# Reading the interface of a minibinder and histidine-containing protein

The binder covers a mostly helical surface of its target, histidine-containing protein. Every structure and binding effect described here is predicted by computation rather than measured.

Target sequence: MKCKVKLNTINDAGLFVAKCGEYKDVDIDYVYSRYTIDAKSIMGILSTSLDKECVVNFLSDDEKLCNQFKEDIRLWIVEE

Starting binder, 70 residues: SLLMEKFKQLLKEAKYYKPNYEEYAKIVKKDAKRYFKKKKEPAEDAEEVEKEYEEFLKVSDEIVKEVLNN

Here is the predicted structure of the unmutated complex.
């Protein structure tokens, strides 16, 4: 599952990364420009600028988990 | 550095939204260790990266101490 997000503040980045960490069995990629970053790494996310819309790739085929994650991060989701 | 300033802000703000701040701070320090280890893997600037990591640890400990005492 892929969605577009924008993390506007450092606090929001921290909350986003913490939420991603709750999904221990699912890999989650944070695609910033040409770079693919582990969405569960706060240092990785903080090393990027928070000025861009990024793609989040939730690497699961479980529809229940995908829907739960999308709801959990809904405040940061940007419409295409 | 810009990364250091973002890190300082993160730790200072976490006390308002993390119910177990000490555990969260340990998790963040562990993530930072992995990050700086990967940054050191190119051998060319390993000494500068190690100094940056050591300063990161010092700043982290100072902020955690202030948060827990207030």
């Amino acid at each position: 599952m892929k969605c577009k997000v924008k993390l506007n503040t450092i606090n929001d980045a921290g909350l986003f990364v913490a939420k991603c960490g709750e999904y221990k069995d699912v890999d989650i990629d944070y695609v910033y420009s040409r770079y693919t970053i582990d969405a569960k790494s706060i240092m990785g996310i903080l090393s990027t600028s928070l000025d861009k819309e990024c793609v989040v790739n939730f690497l699961s085929d479980d529809e229940k988990l995908c829907n739960q994650f999308k709801e959990d991060i809904r405040l940061w989701i940007v419409e295409e | 550095s810009l990364l250091m300033e973002k890190f300082k802000q993160l730790l200072k703000e976490a006390k308002y939204y993390k119910p177990n701040y000490e555990e969260y701070a340990k998790i963040v320090k562990k993530d930072a260790k992995r990050y700086f280890k990967k940054k050191k893997e190119p051998a060319e600037d390993a000494e500068e990266v190690e100094k940056e990591y050591e300063e990161f640890l010092k700043v982290s400990d100072e902020i955690v101490k202030e948060v827990l005492n207030n």

The covered surface spans target Ile10 to Ala18 and Ser41 to Thr48. Each mutant is made from the running best, initially the starting binder, and compared with it. Replacements carry forward only when a mutant becomes the running best.

## Gln9→Trp

Suppose someone swaps in Gln9→Trp. Is that a predicted upgrade for binding? No, a downgrade. Gln9, in the binder's first helix, rests against target Ile10. With tryptophan the binder cannot be placed confidently, perhaps because the large ring fits poorly there.

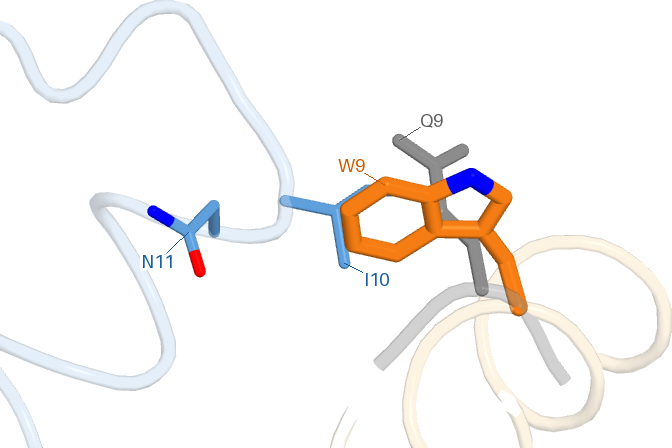
Gln9→Trp beside target Ile10 and Asn11, with the old side chain gray, the new one orange and target residues blue. The close-ups each come from a single predicted structure, whose polar contacts are dashed; some don't hold up in repeat predictions, and the text doesn't count them.

## Asp31→Gln

Does Asp31→Gln weaken or strengthen the modelled association? It weakens it. Asp31, in the binder's second helix, hydrogen-bonds to target Ser41 and the backbone of Ile42 and Met43. The mutant has no reliable placement, suggesting that a longer, neutral amide cannot stand in for the short carboxylate.

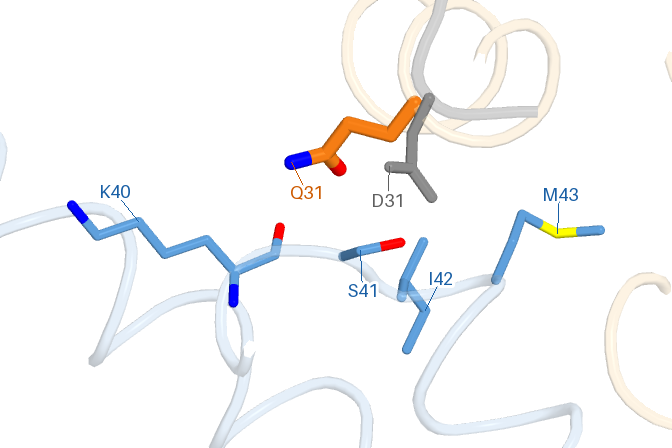
Asp31→Gln, laid onto the earlier design's pose, near target Ser41, Ile42 and Met43.

## Leu3→Met and Asp31→Tyr

Do Leu3→Met and Asp31→Tyr improve predicted binding? No, they make it far worse. Leu3, early in the first helix, touches target Met43 and Leu46. The mutant's position is uncertain. Losing the aspartate's hydrogen bonds is a plausible cause, but neither replacement is tested alone.

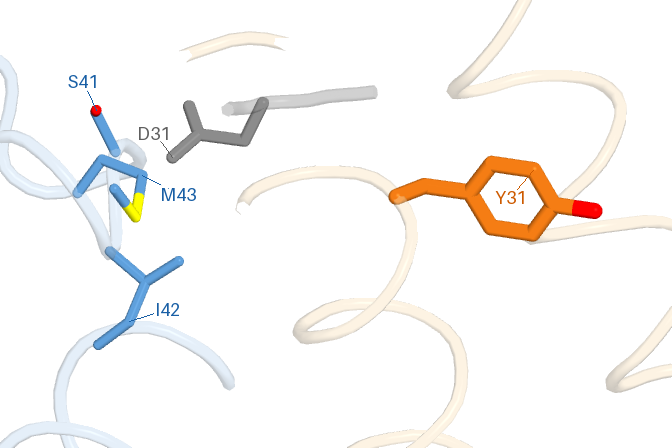
Asp31→Tyr, superimposed on the earlier design's pose, with target Ser41, Ile42 and Met43.

## Leu3→Phe

Would Leu3→Phe be an upgrade for computed binding? No, a downgrade. Leucine's contact with target Met43 and Leu46 gives way to an unresolved arrangement. Both side chains are hydrophobic, so size or shape probably matters here.

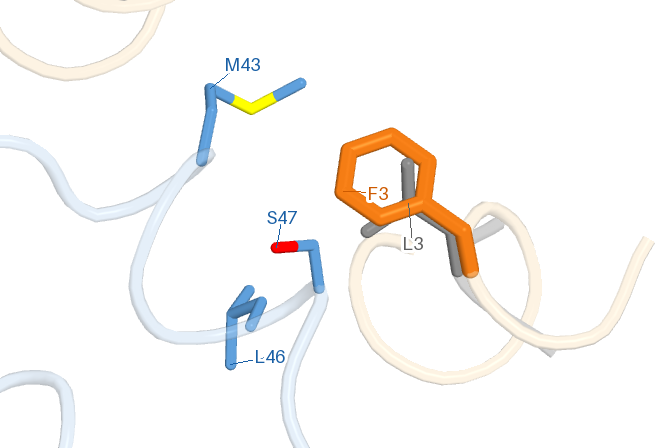
Leu3→Phe beside target Met43, Leu46 and Ser47.

## Asp31→Arg

Is Asp31→Arg expected to weaken or strengthen the association? To weaken it greatly. No dependable complex emerges. Backbone NH groups at the start of a helix, where target Ile42 and Met43 sit, generally welcome a carboxylate, and a long, positive arginine is likely a poor partner.

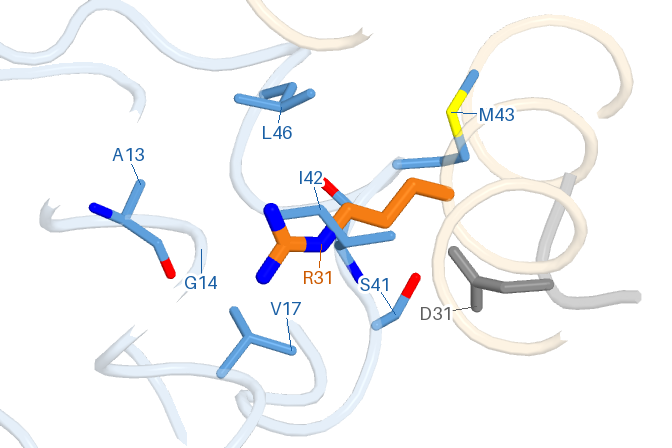
Asp31→Arg, laid onto the earlier design's pose, among target residues including Ser41, Ile42 and Met43.

## Leu10→His

Does Leu10→His improve predicted binding? Yes, by a large margin, and this mutant becomes the running best. Leucine, in the first helix, meets target Ile10, Ile42 and Leu46, while histidine keeps only Ile42 and Leu46.

Binder Glu13 now lies against target Asn11 and hydrogen-bonds to its backbone, and binder Tyr17 trades Asn11 for Gly14. Binder Asp31 stops packing against Ile42 but keeps its hydrogen bonds. Histidine's flat, compact ring may let the first helix settle more favorably.

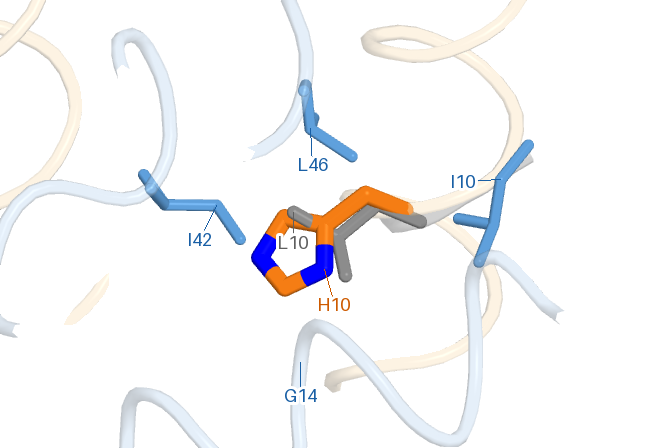
Leu10→His with target Ile10, Gly14, Ile42 and Leu46.

## His10→Trp and Lys18→Ser

Suppose His10→Trp and Lys18→Ser go in together. Is that an upgrade for modelled binding? No, a steep downgrade. His10 sits against target Ile42 and Leu46, whereas Lys18, in a binder loop, only grazes target Ala18. The mutant finds no convincing fit. Crowding by tryptophan is plausible, though the serine may contribute.

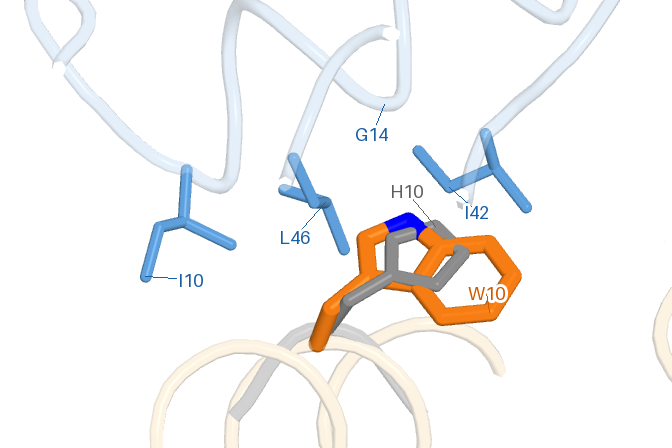
His10→Trp with target Ile10, Gly14, Ile42 and Leu46.

## Lys6→Ala and Glu13→Gln

Do Lys6→Ala and Glu13→Gln weaken or strengthen the computed association? They weaken it. Both lie in the first helix. Alanine still touches target Ile10 and Leu46 but loses lysine's hydrogen bonds to the backbone of Leu46 and Thr48. Glutamine preserves the contacts with target Asn11, which points toward the missing lysine without proving it responsible.

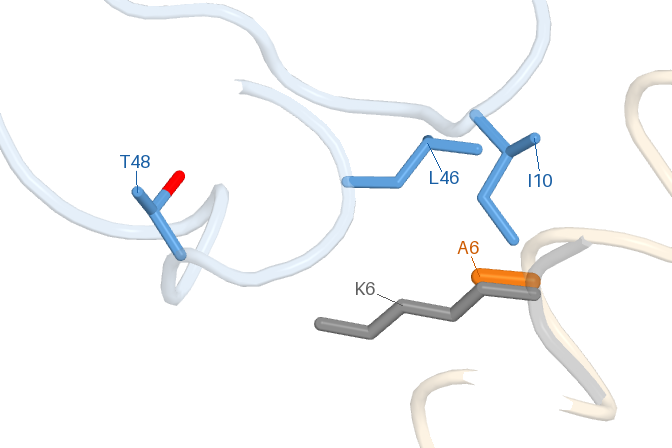
Lys6→Ala beside target Ile10, Leu46 and Thr48.

## Leu3→Ile and Gln9→Tyr

Do Leu3→Ile and Gln9→Tyr improve predicted binding? No, they make it worse. As in the running best, position 3 meets target Leu46 and Ser47, and position 9 meets Ile10. However, binder Phe7 loses target Met43, and binder Glu13 loses its hold on Asn11. The new shapes may together nudge the first helix aside.

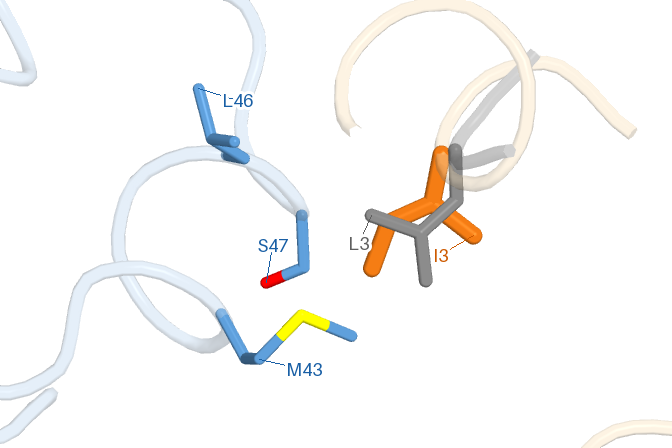
Leu3→Ile near target Met43, Leu46 and Ser47.

## Tyr17→Trp

Would swapping in Tyr17→Trp upgrade modelled binding? No, it is a downgrade. Tyrosine, at the end of the first helix, covers target Gly14 and Leu15. Tryptophan retains both, reaches Ala18 and hydrogen-bonds to Asn11, so the contacts do not explain the result.

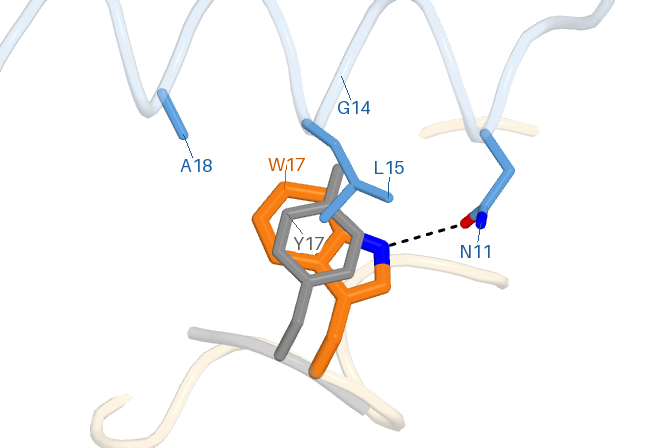
Tyr17→Trp with target Asn11, Gly14, Leu15 and Ala18.

## Tyr35→Phe and Phe56→Val

Do Tyr35→Phe and Phe56→Val weaken or strengthen the predicted association? They weaken it greatly. Tyr35, in the second helix, touches target Met43 and Ser47, and Phe56 reaches Met43 from the third. The mutant's placement is unreliable. The smaller valine may leave a gap beside Met43, though it is not tested alone.

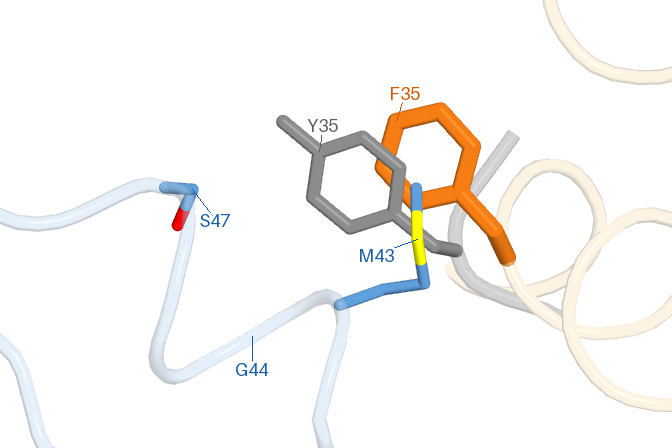
Tyr35→Phe, laid onto the earlier design's pose, near target Met43, Gly44 and Ser47.

## Phe36→Trp

Does Phe36→Trp improve computed binding? No, it makes it worse. Either ring reaches from the second helix to target Met43. The extra bulk gains no new partner, and the contacts leave the decline unexplained.

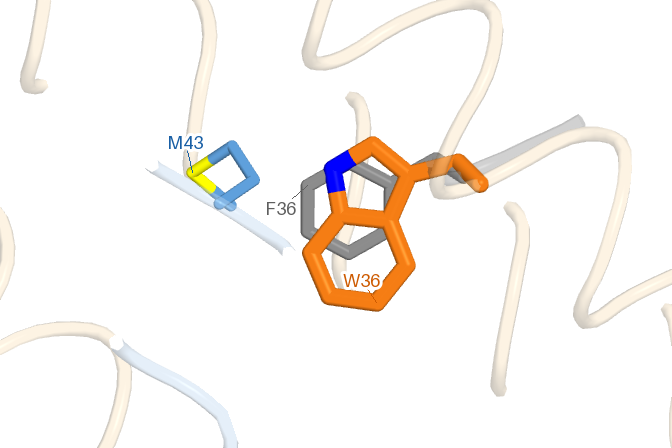
Phe36→Trp beside target Met43.

## Tyr17→Phe and Asp31→Glu

Suppose someone swaps in Tyr17→Phe and Asp31→Glu. Is that a predicted upgrade? No, a severe downgrade. The binder has no clear resting place. Phenylalanine drops a hydroxyl from the ring covering target Gly14 and Leu15. Glutamate keeps aspartate's charge but may be too long for its hydrogen bonds around target Ser41. Either replacement could be responsible.

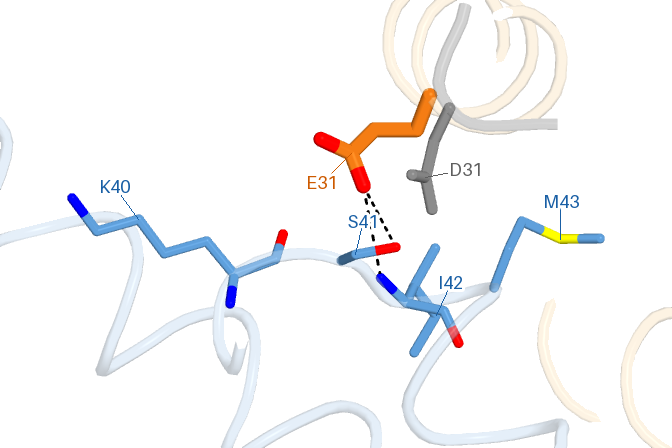
Asp31→Glu with target Lys40, Ser41, Ile42 and Met43.

## Gln9→Glu and Lys18→Ser

Do Gln9→Glu and Lys18→Ser weaken or strengthen the modelled association? They weaken it. Glutamate still meets target Ile10, while serine makes no lasting contact. Binder Glu13 stops packing against target Asn11, and binder Tyr17 loses Gly14. The pair makes the binder more negative and may loosen the first helix's fit.

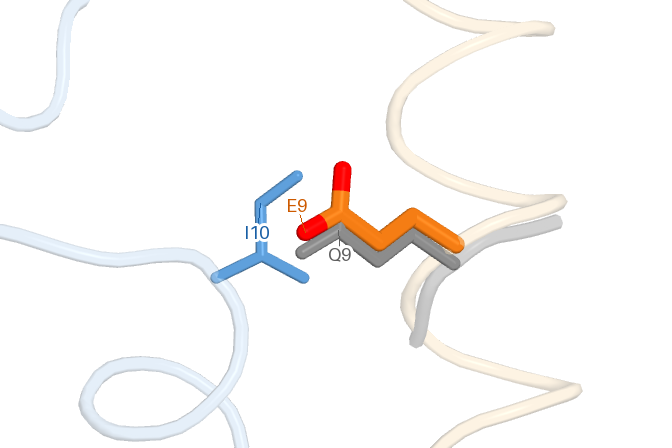
Gln9→Glu beside target Ile10.

## Tyr35→Phe and Ala46→Lys

Do Tyr35→Phe and Ala46→Lys improve predicted binding? Yes, and both join His10 in the running best. Phenylalanine keeps target Met43 and Ser47 and adds Gly44, perhaps sitting closer without the hydroxyl. Binder position 46, in the third helix, has no consistent target contact before or after. Neither replacement can take sole credit.

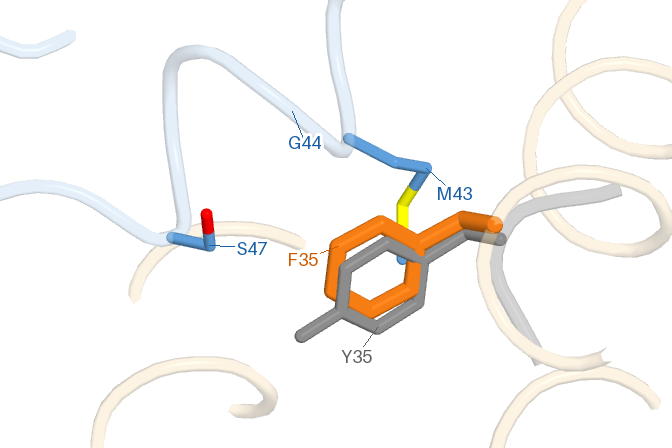
Tyr35→Phe with target Met43, Gly44 and Ser47.

## Lys12→Tyr

Would Lys12→Tyr be an upgrade for computed binding? Yes, an upgrade, and this mutant becomes the running best. Neither side chain at this first-helix position steadily touches the target, so contacts do not explain the gain.

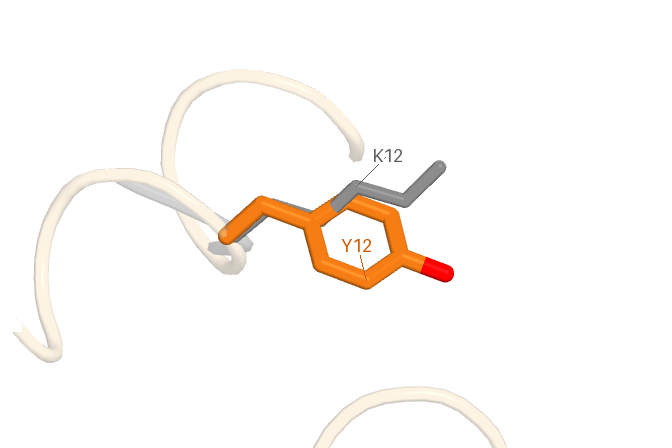
Lys12→Tyr, with no target residue close enough to be drawn.

## What this target wants from a binder

The overall best carries Leu10→His, Lys12→Tyr, Tyr35→Phe and Ala46→Lys, and is predicted to bind far better than the starting binder.

Final sequence: SLLMEKFKQHLYEAKYYKPNYEEYAKIVKKDAKRFFKKKKEPAEDKEEVEKEYEEFLKVSDEIVKEVLNN

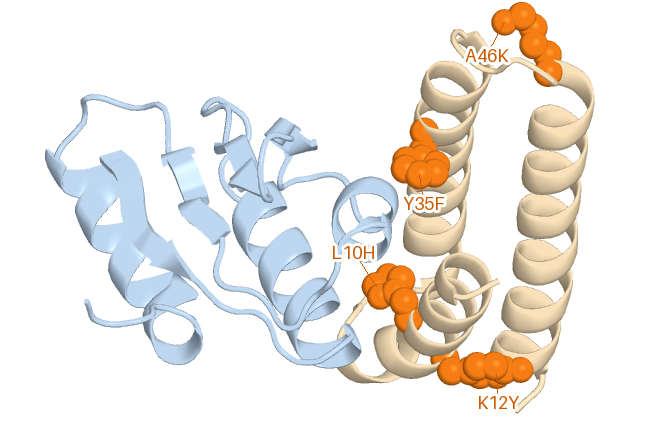
The whole final complex, target pale blue and binder pale orange, with side chains that differ from the start as orange spheres.

The predictions favor a short carboxylate at binder position 31, hydrogen-bonded to target Ser41 and the neighboring backbone, and a hydrophobic cradle of binder Phe7, Ala32, Phe35, Phe36 and Phe56 around target Met43. Along the binder's first helix, they favor Leu3 and a compact His10 against target Leu46, Lys6 and Glu13 reaching the target backbone, Gln9 beside target Ile10, and Tyr17 over target Gly14 and Leu15.

They disfavor longer side chains at binder position 31 and bulkier rings at 3, 9, 17 and 36. Paired replacements also caution against tryptophan at 10 and against shrinking Lys6 or Phe56.